# Shaping a Nanobody Interface with PqqD

The target is coenzyme PQQ synthesis protein D (PqqD) from Pedobacter sp. BAL39.

Target sequence: MDKIQLSTLIERNPEIMATAIDGEFVMMSIETGKYYGLNNIGSRIWELIEKKSDVTSICHQLTEEYNVIEDECNQQVIELLEQMKAQNIINTY

Starting nanobody: QVQLQESGGGLVQPGGSLRLSCAASGSNKNFSEMGWYRQPPGKQREWVATIDDGLSTNYADSVKGRFAISRDNAKNTVYLQMNDLKPEDTAVYYCNAEAAGLYSWGQGTQVTVSS

Predicted starting complex, target first:
């Protein structure tokens, strides 16, 4: 029902503290005290959603920056965003 | 919500064995990598072992031949069999799991190797 689609708007949860270490984000939930990490591509996505952004725009930017085909990028981006949503790292609309 | 819960830590004499377990609850079923890290007293967290979803394993040199990592994908659980334990193995042991580029960490379990 609440699955992320290409038109879904993605927004950072302001309760997540994040800092970059060697180009990859380490994050902590202020609410739960749990720590998370993002790989290189996930860290770039975190930067791209500094402002509320739809999935299509995120994927388009990534295909311009990385050697990846659009369908594969869409699938991988959505999979990561679903994991982040499940951990309350992002809000979706 | 994903939670990682380590268990199996404790106090053991040098040369002894322990088996650590880490169960992931509320996660999807597609962890591409699970692993163990440890933090010795007064030192930074260091990598111990990883296992991917194809059951390929990798170990830090300091534990090769003594530690064995395994996983049960049906239970979303990773294990660390630790044999021939030494005082330098004393640490808080943390499991982690990776899915789609997001890494999650457990709270840790204490392993103390002392005579």
């Amino acid at each position: 029902m609440d699955k992320i689609q290409l038109s879904t708007l993605i927004e950072r949860n302001p309760e997540i503290m994040a800092t970059a270490i060697d180009g990859e984000f380490v994050m902590m939930s202020i609410e739960t005290g749990k720590y998370y990490g993002l790989n290189n591509i996930g860290s770039r996505i975190w930067e791209l959603i500094e402002k509320k952004s739809d999935v299509t725009s995120i994927c388009h930017q990534l295909t311009e920056e990385y050697n990846v085909i659009e369908d594969e990028c869409n699938q991988q981006v959505i999979e990561l965003l679903e994991q982040m949503k499940a951990q309350n790292i992002i809000n979706t609309y | 919500q994903v939670q990682l819960q380590e268990s199996g830590g404790g106090l053991v004499q040098p040369g002894g064995s322990l088996r650590l377990s880490c169960a992931a609850s509320g996660s999807n079923k597609n962890f591409s990598e699970m692993g163990w890290y440890r933090q010795p007293p007064g030192k930074q967290r260091e990598w111990v072992a990883t296992i991917d979803d194809g059951l390929s394993t990798n170990y830090a040199d300091s534990v090769k031949g003594r530690f064995a990592i395994s996983r049960d994908n049906a239970k979303n659980t990773v294990y660390l069999q630790m044999n021939d334990l030494k005082p330098e193995d004393t640490a808080v042991y943390y499991c982690n799991a990776e899915a789609a580029g997001l890494y999650s960490w457990g709270q840790g379990t204490q392993v103390t190797v002392s005579s």

All structures and binding outcomes here are computed predictions, not measurements.

## 1. N28E + A99G + G101S

With N28E + A99G + G101S, the nanobody is less likely to bind, by the model, than the starting design, which remains the incumbent (the best so far). In the incumbent's CDR3 loop, A99 rests against target Q83 and G101 forms a backbone hydrogen bond with target N39. N28, in CDR1, has no lasting contact. The mutant has no reliable placement, so its contacts are unknown.

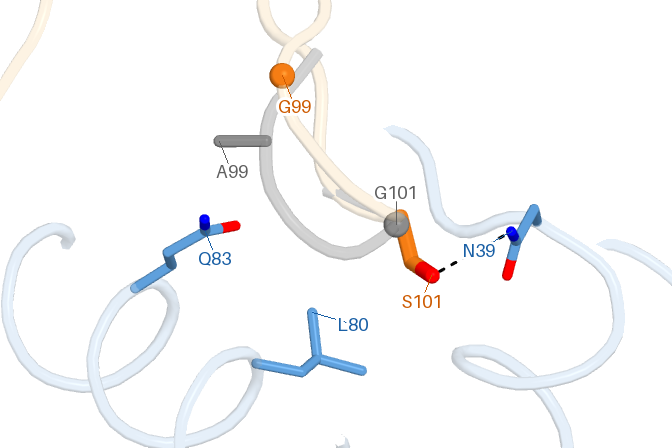
G101S and A99G near target N39, L80 and Q83, with old side chains gray, new ones orange and target residues blue. The close-ups each come from a single predicted structure, whose polar contacts are dashed; the discussion ignores those that don't recur across predictions.

## 2. A99Y + G101L + L102W

The predicted effect of A99Y + G101L + L102W is negative. All three mutations enlarge CDR3 residues, including L102, which nestles among target L38, Q83, M84 and I89. Leucine suits this mostly hydrophobic patch. The added bulk may crowd it, though no dependable pose is available to confirm that.

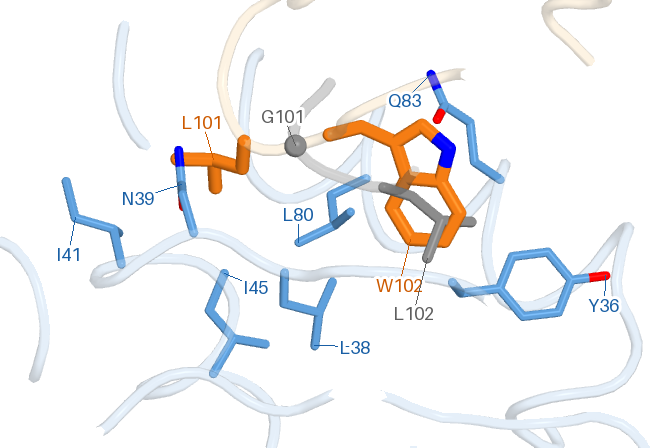
L102W and G101L near target Y36, L38, N39, L80 and Q83.

## 3. N28A + L102M + Y103H

N28A + L102M + Y103H makes binding far less likely, by the model, and leaves the pose uncertain. Binder Y103 normally lies against target G37 and N39, with a backbone hydrogen bond to G37. Histidine offers a smaller ring there, while methionine brings a more flexible chain to the leucine's patch. Either could loosen the fit, and N28A cannot be ruled out.

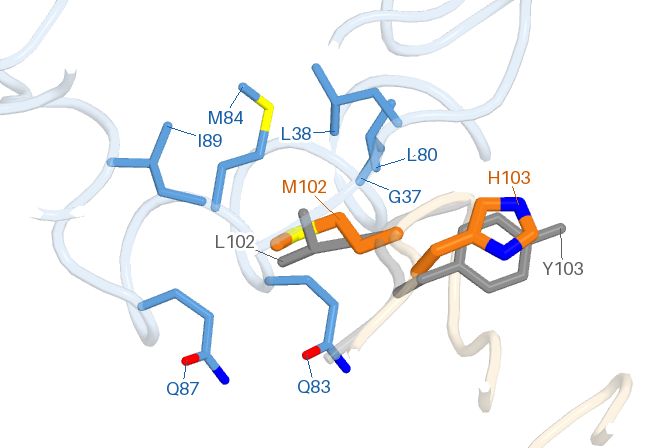
L102M and Y103H beside target G37, L38, Q83, M84 and I89.

## 4. Y103T

Y103T alone has a strongly negative predicted effect. Threonine can in principle keep the backbone bond to target G37, but it lacks the ring that covers a broader surface. Lost packing against target G37 and N39 may matter in this sequence context, although the mutant cannot be placed with confidence.

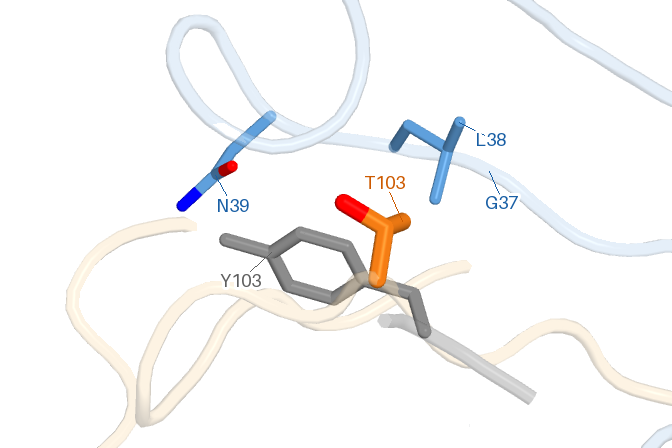
Y103T beside target G37, L38 and N39.

## 5. A100G + L102F + S104K

By the model, A100G + L102F + S104K is less likely to bind. The binder loses the methyl group of A100, which sits against target E79 and L80, and gains a ring at 102. A long, charged lysine replaces the serine touching target Y36. No trustworthy pose emerges to show which change matters.

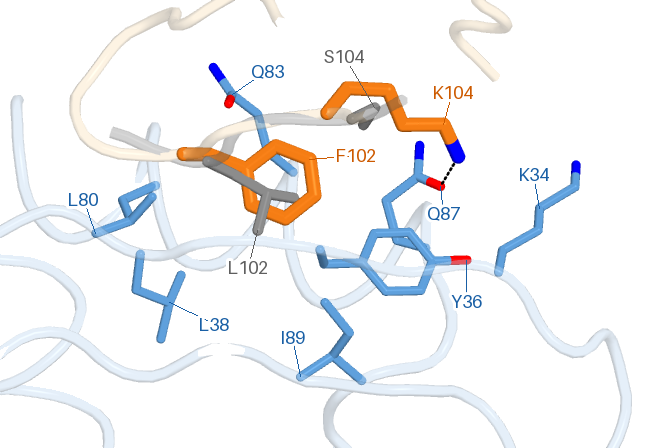
L102F and S104K near target K34, Y36, L38 and I89.

## 6. A99Y + G101N + L102S

For A99Y + G101N + L102S, the predicted effect is strongly negative. A small, polar serine is probably a poor substitute for leucine against target L38, M84 and I89. The binder residues meeting target Q83 and N39 also grow, however, and the new contacts are unresolved.

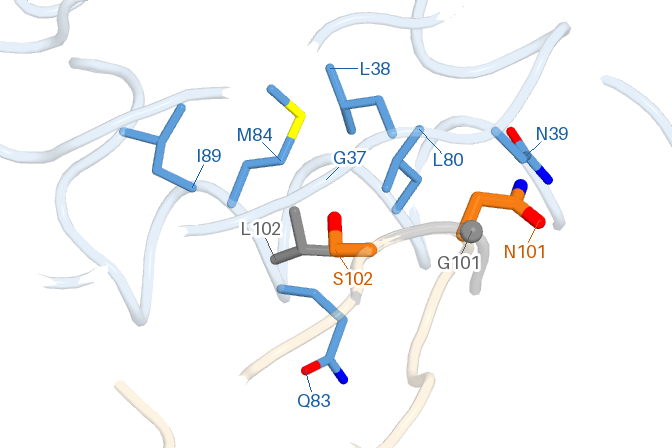
L102S and G101N, overlaid on the incumbent's pose, near target L38, N39, M84 and I89.

## 7. A99L + G101P + Y103H

A99L + G101P + Y103H lowers the modeled likelihood of binding. Proline restricts the backbone and has no amide hydrogen, so it could disturb the bond between binder G101 and target N39. The other mutations alter residues touching target Q83 and G37. Without a settled pose, the cause stays open.

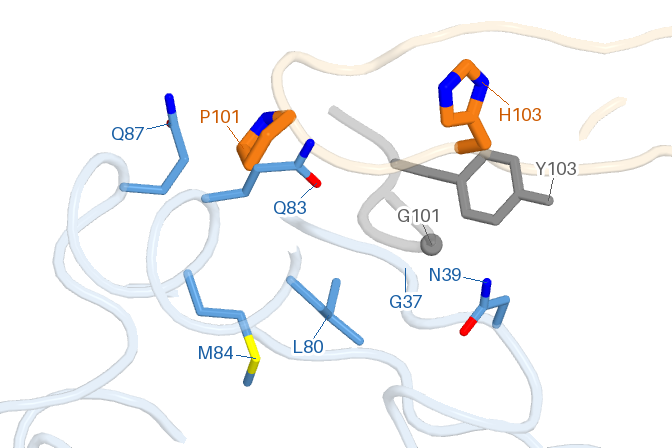
Y103H and G101P near target G37, N39, L80 and Q83.

## 8. N28H + L102M + S104I

The model finds N28H + L102M + S104I less likely to bind. Methionine keeps binder position 102 hydrophobic but gives up leucine's shape, and isoleucine places a branch close to the backbone beside target Y36. Shape may matter as well as hydrophobicity, but the mutant's placement is too doubtful to tell.

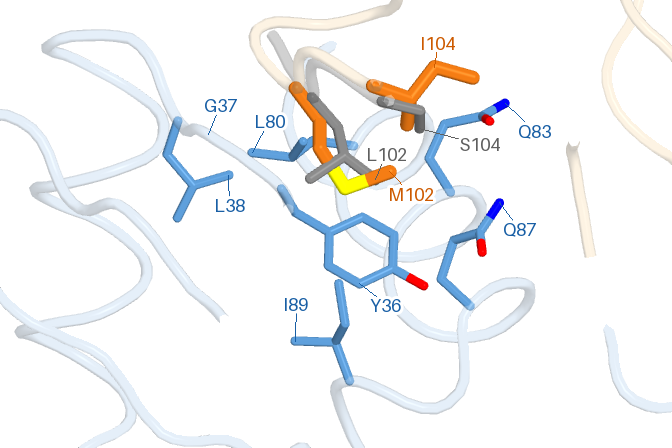
L102M and S104I near target Y36, L38, Q87 and I89.

## 9. G101T

On its own, G101T has a negative predicted effect. The incumbent bonds to target N39 through this glycine's backbone, whereas the mutant finds no convincing pose. Glycine's small size or conformational freedom may be what lets the loop make that bond.

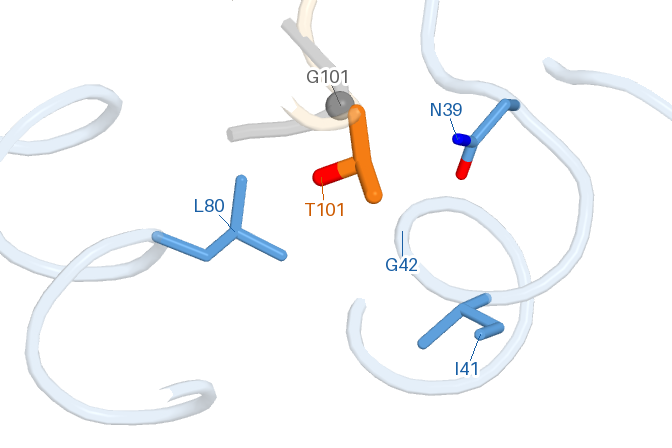
G101T near target N39, I41, G42 and L80.

## 10. S32N + A99K + Y103T

S32N + A99K + Y103T is more likely to bind, by the model, and becomes the incumbent. Binder position 32, in CDR1, makes no persistent contact before or after. K99 lies against target Q83 as alanine did. T103 keeps the backbone bond and packing with target G37 but no longer touches N39.

These contacts do not explain the gain. Y103T alone is strongly unfavorable in design 4, so its effect appears to be offset or altered by S32N, A99K or both.

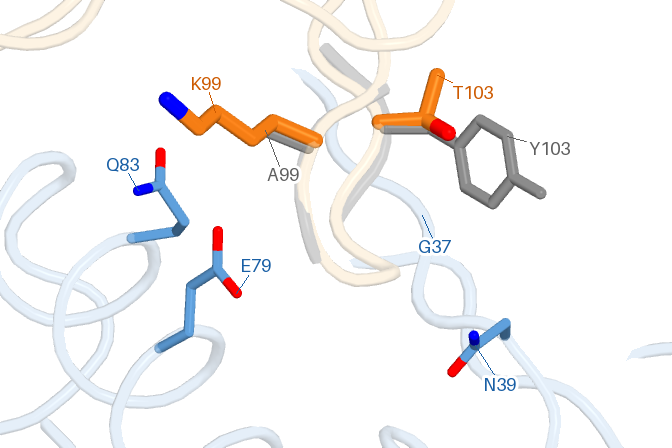
Y103T and A99K near target G37, N39, E79 and Q83.

## 11. N28L + G101N + L102S

Against the new incumbent, N28L + G101N + L102S is far less likely to bind, by the model. Binder N28 now hydrogen bonds to target Q83, which a leucine side chain cannot do. As in design 6, G101N + L102S replaces both the glycine at target N39 and the leucine in the hydrophobic patch. The pose is again uncertain, and the repeat casts suspicion on that pair.

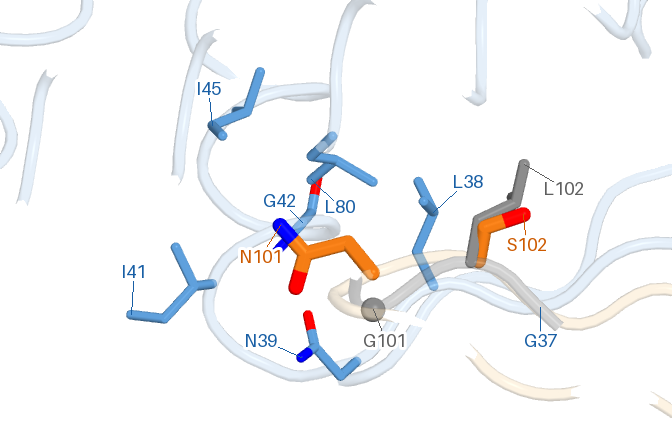
L102S and G101N, superimposed on the incumbent's pose, near target G37, L38, N39 and L80.

## 12. N28K + K99I + G101P

N28K + K99I + G101P has a large negative predicted effect. Two binder residues contacting target Q83 change together, and proline again replaces the glycine bonded to target N39. Backbone strain is plausible, but there is no reliable structure in which to check it.

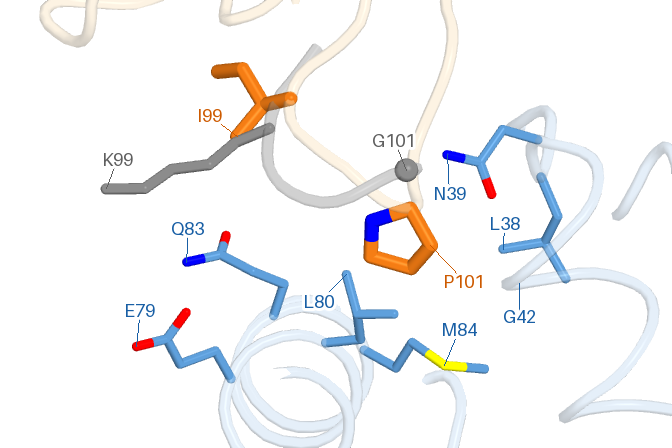
G101P and K99I near target N39, E79, L80 and Q83.

## 13. S104L

The predicted effect of S104L is positive, and the mutation joins the incumbent. Both serine and leucine contact target Y36, but leucine offers the aromatic ring more nonpolar surface, which probably accounts for the gain. Isoleucine and lysine at this position appear only alongside other mutations, in designs 8 and 5, so their individual effects are unknown.

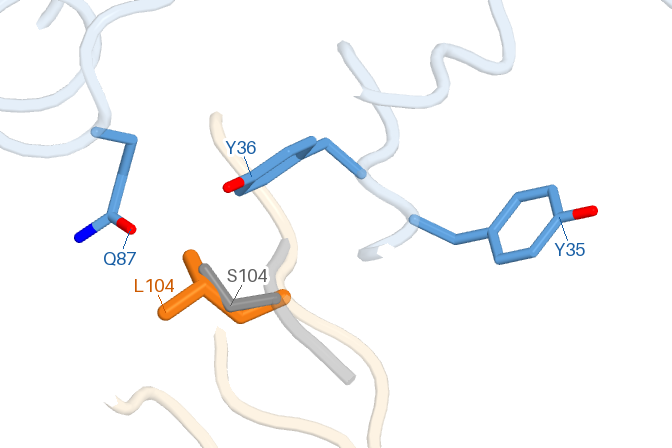
S104L beside target Y35, Y36 and Q87.

## 14. G101H + L102Y + T103S

Binding becomes far less likely, by the model, with G101H + L102Y + T103S. Rings replace the glycine at target N39 and the leucine at target L38, while the residue against target G37 loses a methyl group. Crowding would fit the results of designs 2 and 5, though the new contacts cannot be established.

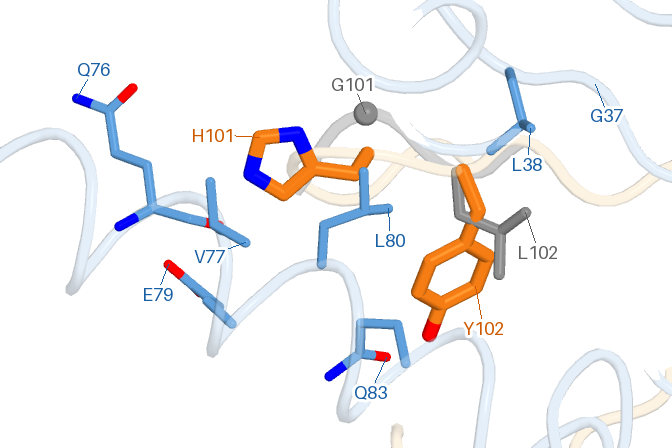
L102Y and G101H, overlaid on the incumbent's pose, near target G37, L38, L80 and Q83.

## 15. N28Y + A100V + T103I

The predicted effect of N28Y + A100V + T103I is strongly negative. In this incumbent, N28 only grazes target Q83, A86 and Q87, while A100 meets target E79 and L80 and T103 meets target G37. Each replacement is larger, so space may be limiting, but the model gives no firm placement.

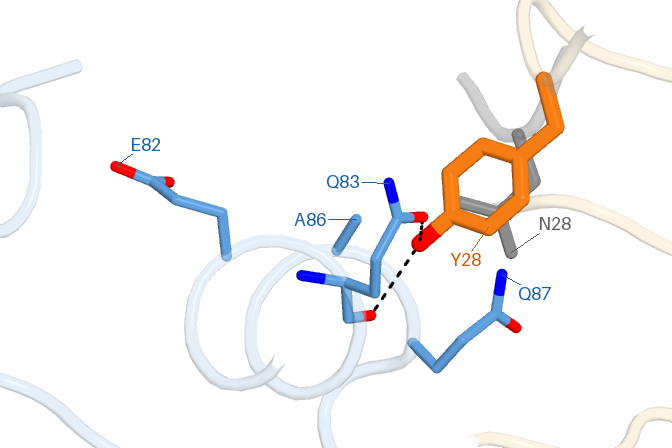
N28Y near target E82, Q83, A86 and Q87.

## 16. N28D + K29T + T57P

N28D + K29T + T57P makes binding more likely, by the model, and all three mutations are kept. Binder D28 hydrogen bonds to target Q83, replacing asparagine's glancing contact. A carboxylate is a good acceptor for a glutamine amide, so this bond may contribute. Binder positions 29 (CDR1) and 57 (CDR2) have no stable target contact before or after, but could act through loop shape or charge.

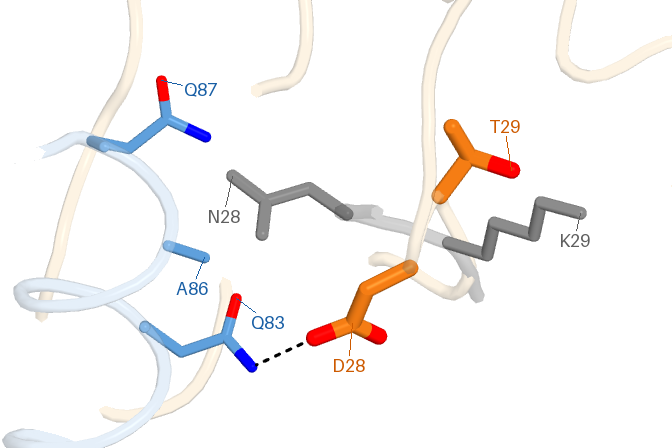
N28D and K29T with target Q83, A86 and Q87.

## The resulting nanobody

Design 16 is the best overall: QVQLQESGGGLVQPGGSLRLSCAASGSDTNFNEMGWYRQPPGKQREWVATIDDGLSPNYADSVKGRFAISRDNAKNTVYLQMNDLKPEDTAVYYCNAEKAGLTLWGQGTQVTVSS

It carries N28D + K29T + S32N + T57P + A99K + Y103T + S104L. By the model, it is far more likely to bind than the start, with moderate confidence in the predicted interface.

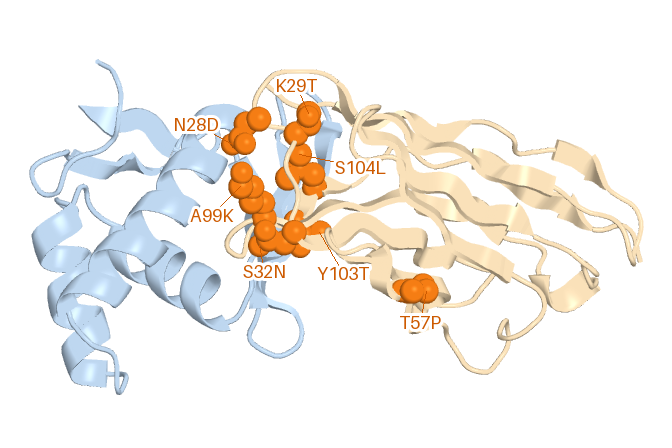
The final complex, with the target pale blue, the binder pale orange and side chains that differ from the start as orange spheres.

## What PqqD wants from a binder

The predictions favor a CDR3 that runs along the target's strand and adjoining loop, with backbone hydrogen bonds from binder G101, T103 and framework W105 to target N39, G37 and Y35, respectively. The binder's first three residues add contacts with target K34 and Q87.

The favored side chains are a small alanine at 100, glycine at 101, leucine at 102 for the hydrophobic patch, and leucine at 104 against target Y36. Target Q83 is met by a hydrogen-bond acceptor, D28, and by packing from K99, though neither mutation is tested alone.

The predictions argue against replacing G101, and against shrinking Y103 in isolation, since threonine succeeds there only in company with S32N + A99K. Every design that replaces A100 or L102 also fares worse, so both are best retained, although that evidence comes entirely from combined mutations.